The target is a nucleotidyltransferase domain-containing protein from a Candidatus Bathyarchaeota archaeon, possibly just one domain of it: MNYGRKRLEQLKNYRQIAQKVKEIVQKRLGNVEVYVFGSVIENKATASSDIDLLIITENIEKEEAQKLKAAIIESIDAPIELHITSKSSFENWYKKFITKMEKIA

The starting binder is a nanobody: QVQLQESGGGLVQAGGSLRLSCVASGRSLEDLLVVWFRQAPGKERKFVAAILGRRTFYAESVKGRFTISRDNAKNTVHLQMNSLKPEDTAVYYCHSIDGVTGKTYWGKGTQVTVSS

Structure prediction before any mutation:
């Protein structure tokens, strides 16, 4: 089986996958921002890579965030890694380290 | 209630290695941004390395010499420090950030002293 080839194709199509994630998140949470970062946007992805998605939202509780991640992982057959953060945590901490990001429209 | 405990510091000669550990109790580190900072006497705390999920980030001064890693089974983040220099002498702090809630946690620090 060519799971590696399937994963490489998914990594090449990361924008389409990220758009599906954004649609799910918007339906649940309303106005959110979704970004992709990491090896896929730097043209350095390998078969072991993930699609790293940053979801910035203002008002989600920890339990709701966990349920949302589980729902997305169940509904999307792709190697995604989900990171949910508030706007303030993003500005105070995440932005300092994640220097290259692609916003999903 | 959440506590971070650093260990692994000590006195080492230049060129040597140390392995720091940050063990959490009261909460899993798996979903948190975990950052190592260091602070030399009389200076501000400086970023050293961070881990978010499987992604790692390094200050330019430590790239190629330091490696941050996570062991979720032991609820521990490590900082492997190789090719140590006197300039690496500092108290090293483990810091964790819950991006969803905004809560942050600090360890008490562990001293690293590198002699020439």
């Amino acid at each position: 089986m060519n799971y590696g080839r399937k994963r490489l194709e998914q990594l090449k199509n990361y924008r389409q996958i990220a758009q599906k994630v954004k649609e799910i998140v918007q339906k649940r949470l309303g106005n959110v921002e979704v970004y992709v970062f990491g090896s896929v946007i730097e043209n350095k992805a390998t078969a072991s890579s993930d699609i790293d998605l940053l979801i910035i939202t203002e008002n989600i509780e920890k339990e709701e965030a966990q349920k949302l991640k589980a729902a997305i992982i169940e509904s999307i057959d792709a190697p995604i890694e989900l990171h949910i953060t508030s706007k303030s945590s993003f500005e105070n901490w995440y932005k300092k380290f994640i220097t290259k990001m692609e916003k999903i429209a | 209630q959440v506590q971070l405990q650093e260990s692994g510091g000590g006195l080492v000669q230049a060129g040597g290695s140390l392995r720091l550990s940050c063990v959490a109790s009261g909460r899993s580190l798996e979903d948190l941004l975990v950052v190592w900072f260091r602070q030399a006497p009389g200076k501000e705390r400086k970023f050293v390395a961070a881990i978010l999920g499987r992604r790692t980030f390094y200050a330019e001064s430590v790239k190629g010499r330091f490696t941050i890693s996570r062991d979720n089974a032991k609820n521990t983040v490590h900082l492997q420090m190789n090719s140590l220099k006197p300039e690496d002498t500092a108290v090293y702090y483990c810091h964790s950030i819950d991006g969803v809630t905004g809560k942050t946690y600090w360890g008490k620090g562990t001293q690293v002293t590198v002699s020439s």

The site spans target helices bearing K62, K69, S89, W93, Y94 and F97, strands bearing D52 and H83 to T85, and neighboring loops. Numbering runs sequentially along each chain, without an antibody scheme. All structures and binding effects here are computed estimates that would need testing in the laboratory. Each candidate makes replacements in the parent, the best nanobody so far, and is compared with it.

In CDR3, I97 rests against target W93. Is the I97V candidate predicted to bind more tightly than the parent?

No, about as tightly, so the parent stays. Valine still reaches W93, which suggests that isoleucine's extra carbon contributes little.

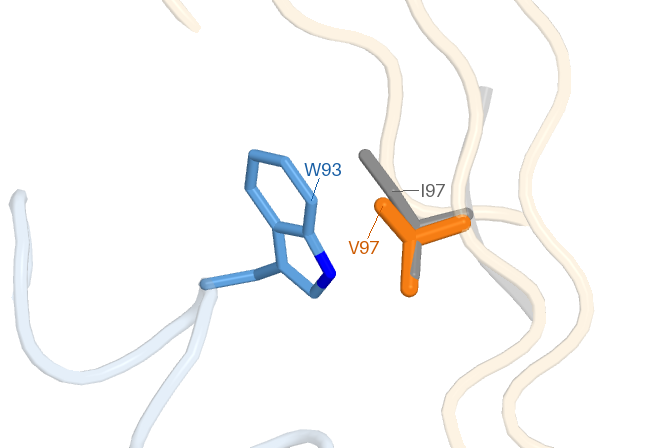
I97V beside target W93, with the old side chain gray, the new one orange and target residues blue. In every panel, a dashed line is a polar contact in that particular model; a bond that most other predictions lack is treated as absent in the text.

L52, in CDR2, lies against target H83 and Y94. What is the predicted effect of L52I on binding?

Neutral, and the parent is unchanged. Isoleucine keeps both contacts and adds target I98 to no clear benefit. Either branching pattern seems to fit.

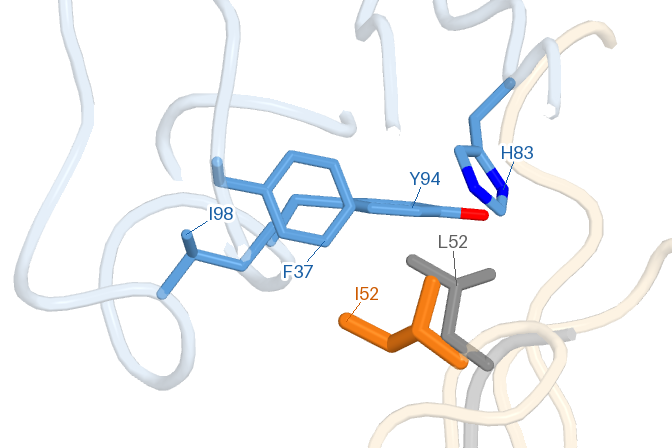
L52I with target F37, H83, Y94 and I98.

G102, in CDR3, only grazes target S89. Is modelled binding diminished in the G102L candidate?

Yes, greatly, and it is dropped. Leucine presses against S89, and the backbone of binder G99 loses its hydrogen bond to that serine. A bulky, nonpolar group is probably a poor partner for the target's hydroxyls here.

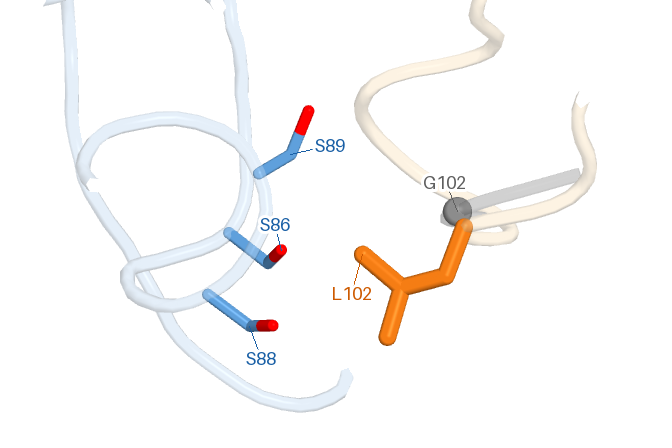
G102L with target S86, S88 and S89.

Would L52Y, which replaces the leucine against target H83 and Y94, be expected to tighten binding?

No, it is predicted to bind far less tightly and is discarded. Tyrosine touches the same two residues, and the binder's G99 backbone even gains a hydrogen bond to target Y94. The contacts do not explain the loss, though the ring may be too large for a space that takes leucine or isoleucine.

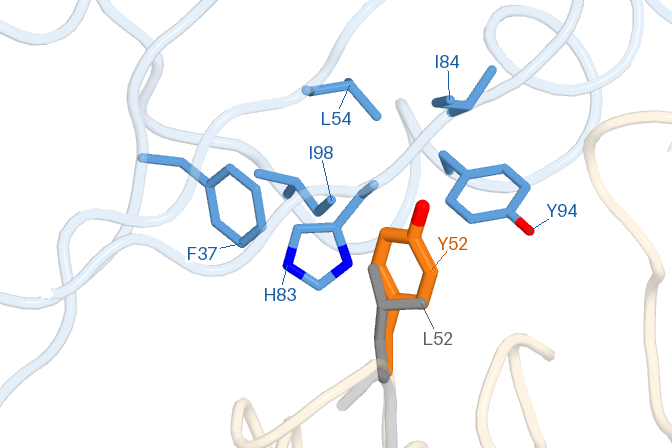
L52Y with target F37, L54, H83, I84, Y94 and I98.

Next door, G53 brushes target E81 and H83. What does G53E do to computed binding?

The effect is negative, so glycine stays. Glutamate lies against both residues, bringing its negative charge close to that of E81. Contacts shift elsewhere too: binder R54 and D98 gain salt bridges, while D31 loses its bridge to target K69 and L33 loses target W93. Repulsion may be nudging the nanobody out of position.

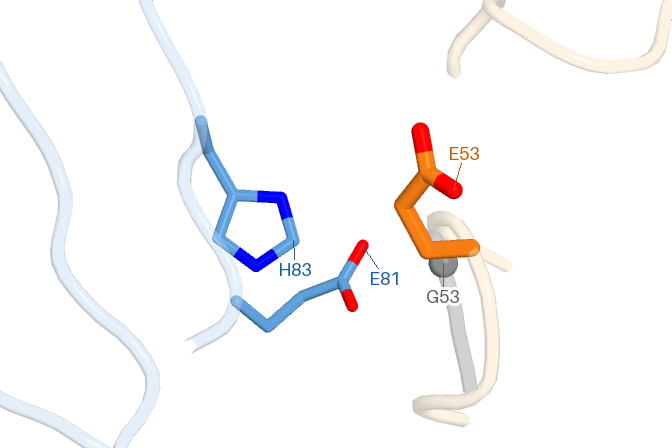
G53E with target E81 and H83.

L33, in CDR1, touches target W93, Y94 and F97. L52 meets target H83 and Y94, F57 in CDR2 meets F97 and I98, and T104 in CDR3 skims W93. Does L33V/L52R/F57L/T104S diminish predicted binding?

Yes, severely, and it is set aside. The model cannot place this candidate reliably, so its contacts are unknown. Shrinking nonpolar side chains while adding a charge among them could undermine the interface, but no single replacement can be blamed.

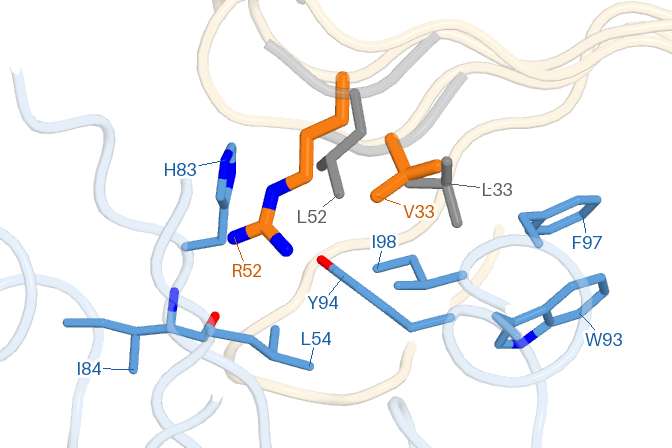
L52R and L33V laid onto the parent's pose, with target H83, W93, Y94, F97 and I98.

G102D changes the glycine that grazes target S89. Is this candidate predicted to hold the target more tightly?

Yes, and it becomes the parent. Aspartate forms hydrogen bonds with target S86 and S89. The binder's G99 backbone loses its bond to S89, just as with leucine, but a short carboxylate can accept bonds from serine hydroxyls and probably more than makes up for it.

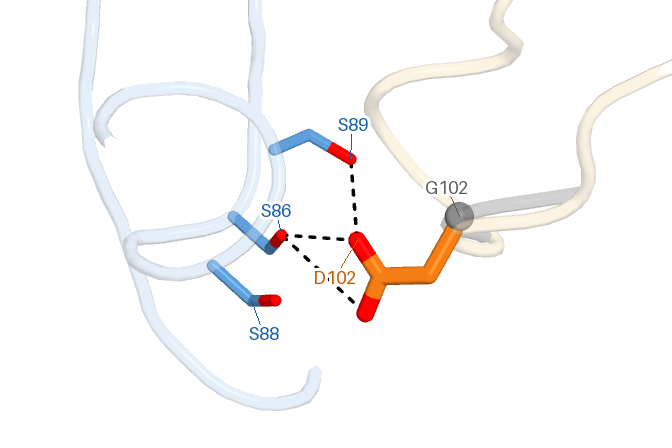
G102D with target S86, S88 and S89.

L32, in CDR1, has no lasting contact with the target. What is the modelled effect of L32H?

Positive, so it is carried forward. Histidine itself only grazes target K62, but binder D31 gains a salt bridge to K62 and a hydrogen bond to target Q66, and binder D98 settles against K62. The benefit may be indirect, through better placement of nearby side chains.

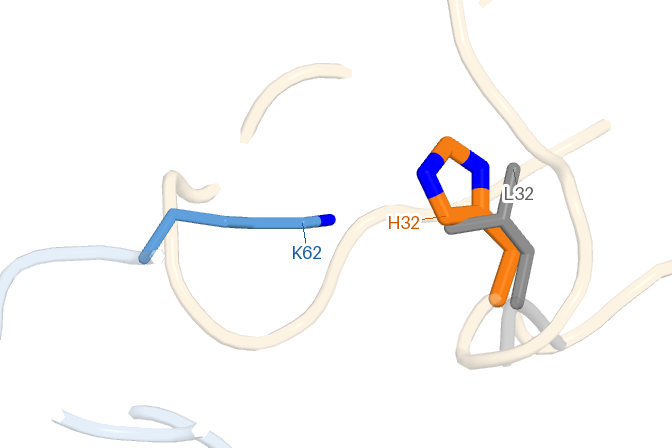
L32H near target K62.

L29, in CDR1, makes no regular contact. R55, in CDR2, lies against target F37 and G38 and forms a salt bridge with D52. F57 touches target F97 and I98, and I97 touches W93. Is predicted binding diminished by L29I/R55N/F57Y/I97V?

No, it is enhanced, and all four enter the parent. N55 keeps target F37 and trades the salt bridge for a hydrogen bond to D52, while binder L52 also reaches target F37. Y57 and V97 keep their partners, and I29 still has none. I97V was neutral alone in an earlier parent, so the gain may lie with the others, but none is isolated.

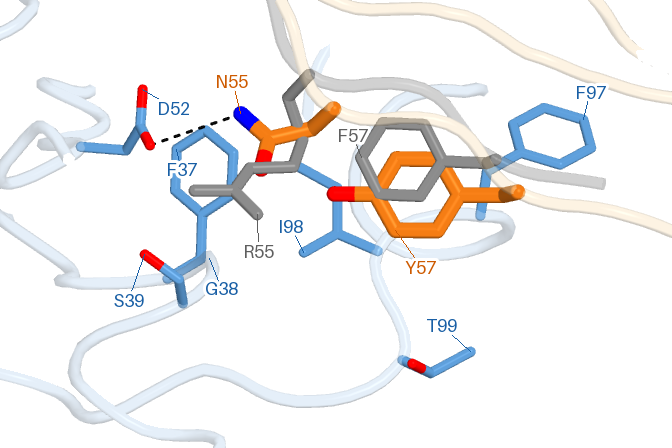
R55N and F57Y with target F37, G38, D52, F97 and I98.

G99, in CDR3, makes a backbone-to-backbone hydrogen bond with target S86. Should G99S bind more tightly, according to the model?

No, less tightly, and glycine is retained. Serine keeps that bond, adds bonds to target Y94 and the I84 backbone, and touches T85. However, binder Y57 loses target I98, and T104 loses target W93. Even a small side chain may push this loop outward, at a cost the new bonds do not repay.

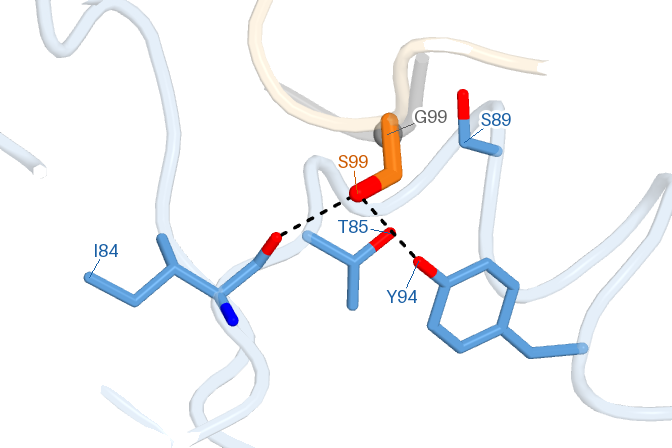
G99S with target I84, T85, S89 and Y94.

R54, in CDR2, forms a salt bridge with target D50, and Y57 covers target F97 and I98. G99 bonds to target S86, and D102 to S86 and S89. What is the predicted effect of R54Y/Y57W/G99K/D102E?

Strongly negative, so the parent stands. No dependable binding arrangement emerges. The set removes a salt-bridging charge and enlarges three other interface residues. Crowding at 99 would fit the serine result, but the causes cannot be separated.

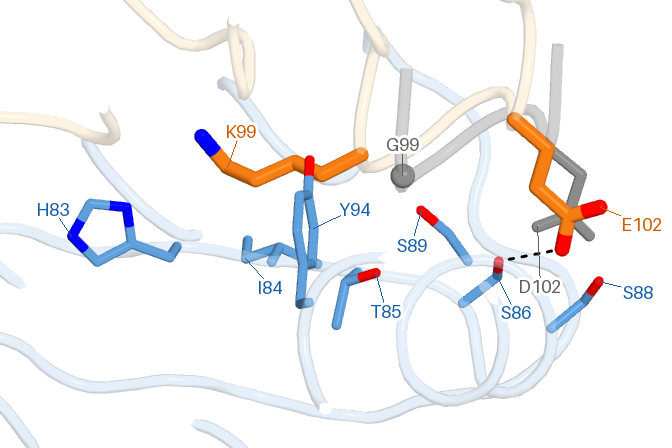
G99K and D102E with target H83 to S86, S88, S89 and Y94.

D98, in CDR3, now forms a salt bridge with target K62. Y57 still covers target F97 and I98, while G99 and D102 hold the target's serines. Does Y57F/D98K/G99F/D102E diminish computed binding?

Yes, sharply, and none of it is kept. Again the placement is too uncertain to read. Lysine at 98 could repel target K62 and a ring at 99 could crowd the loop, though both explanations are conjecture.

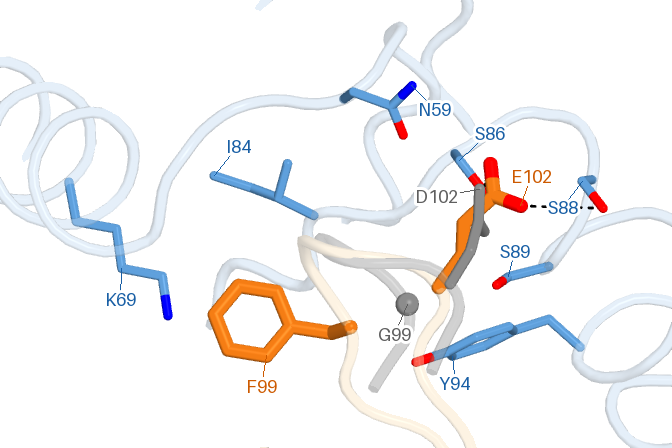
G99F and D102E with target K69, I84, S86, S88, S89 and Y94.

L52 touches target F37, H83 and Y94, Y57 touches F97 and I98, V97 touches W93, and D98 pairs with K62. Is L52S/Y57F/V97H/D98Y predicted to bind more tightly than the parent?

No, less tightly, and it is passed over. F57 keeps its partners, S52 hydrogen bonds to target H83, and H97 bonds to target S89 and W93. But S52 gives up leucine's nonpolar contacts, and Y98 merely leans on target K62. Binder D31 swaps target K62 for K69, and D102 loses its bond to target S86. Together, these losses plausibly outweigh the new bonds.

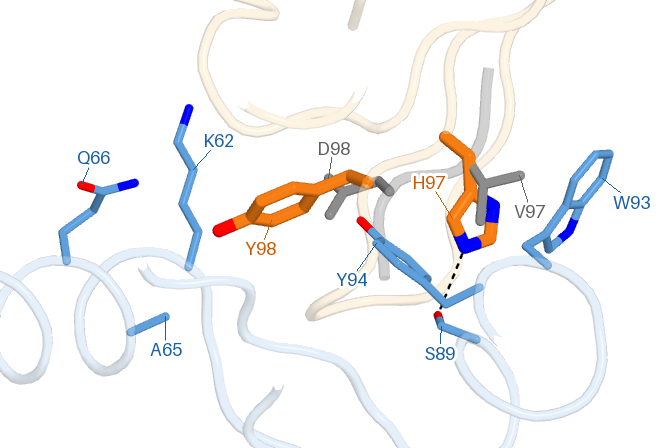
V97H and D98Y with target K62, A65, Q66, S89, W93 and Y94.

R54K alters the residue that forms a salt bridge with target D50. What is its expected effect?

Neutral, so arginine remains. Lysine preserves the bridge, although binder T104 slips off target W93. Either positive side chain seems adequate opposite this aspartate.

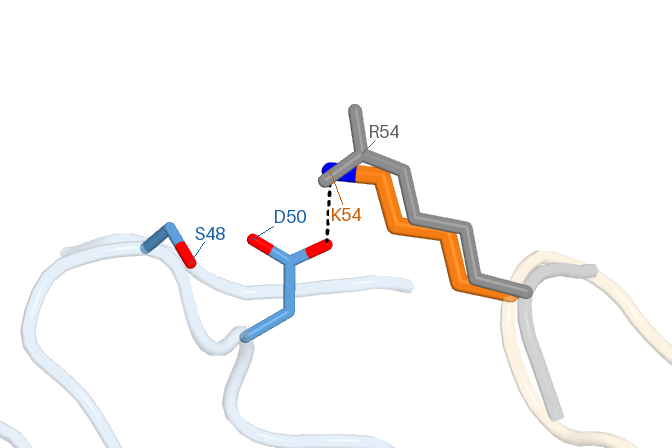
R54K with target S48 and D50.

V100, in CDR3, nestles among target I60, K62, A65 and I84. Is predicted binding diminished in the V100I candidate?

No, it is about the same, and the parent stays. Isoleucine keeps all but A65, and the binder's G99 backbone gains another bond to target S86. The hollow appears to accept an extra carbon without rewarding it.

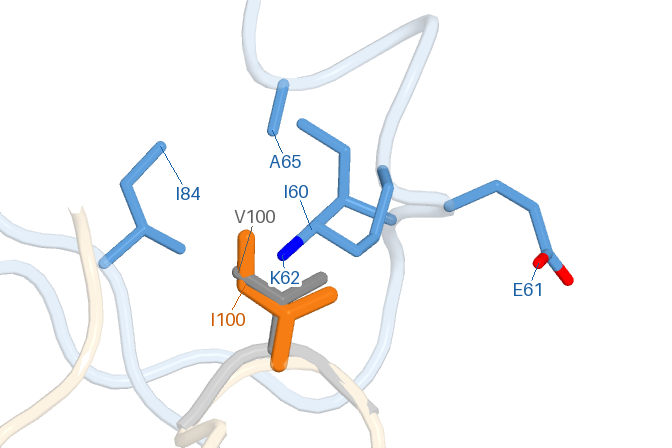
V100I with target I60, E61, K62, A65 and I84.

A50, in CDR2, touches target F97. Does the model have A50P binding more tightly?

No, about as tightly, so alanine stays. Proline also touches F97, while binder L33 and Y57 lose that ring and binder F37 loses target W93. The contacts leave it unclear why these losses cost so little.

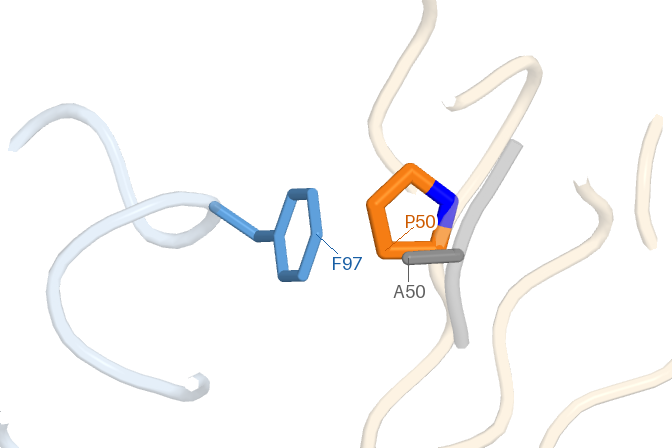
A50P beside target F97.

G99K replaces the glycine whose backbone bonds to target S86. What is its predicted effect on binding?

Strongly negative, and it is not kept. Lysine retains the bond and lies along target H83, I84, T85 and Y94, but brings its charge near target K69. Binder L33, V100 and T104 lose target Y94, K62 and W93 respectively. Since uncharged serine also fared worse, lack of room is the likely shared problem, with repulsion perhaps adding to it.

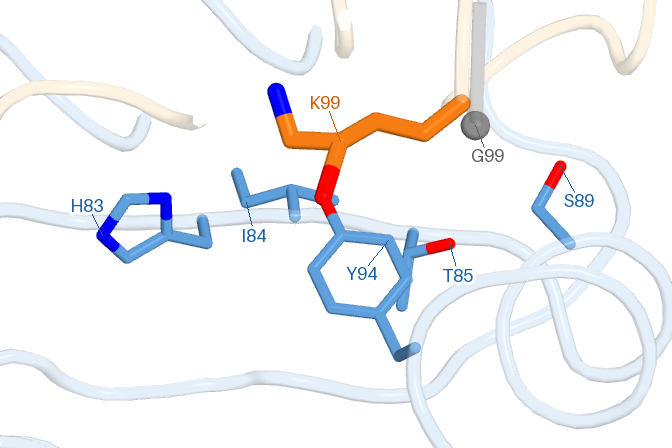
G99K with target H83, I84, T85, S89 and Y94.

The best design overall carries L29I/L32H/R55N/F57Y/I97V/G102D. It is predicted to bind far better than the starting nanobody, through a confidently modelled interface: QVQLQESGGGLVQAGGSLRLSCVASGRSIEDHLVVWFRQAPGKERKFVAAILGRNTYYAESVKGRFTISRDNAKNTVHLQMNSLKPEDTAVYYCHSVDGVTDKTYWGKGTQVTVSS

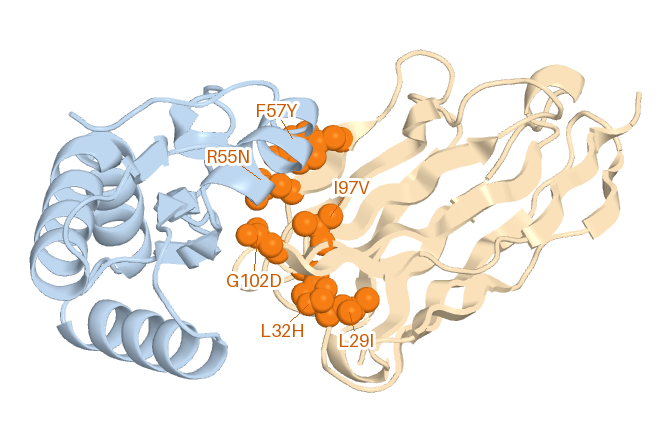
The whole final complex, with the target pale blue, the binder pale orange and side chains that differ from the start as orange spheres.

What, then, does this target want from a binder?

The predictions favor nonpolar and aromatic cover for target W93, Y94 and F97, supplied by binder L33, V35, F37, F47, A50, H95, V97, Y57 and T104. They favor leucine or isoleucine at binder position 52, and valine or isoleucine at 100, facing target I60 and I84.

Around this core, the preferred design has aspartate at 102 for target S86 and S89, and aspartates at 31 and 98 for target K62, apparently helped by histidine at 32. Arginine or lysine at 54 meets target D50, and asparagine at 55 bonds to target D52. Glycine at 99 seems to let the backbone sit close to target S86.

The predictions argue against adding a side chain at 99, and against tyrosine at 52, leucine at 102 and glutamate at 53 beside target E81. Extra contacts appear to be worth little when they displace those already in place.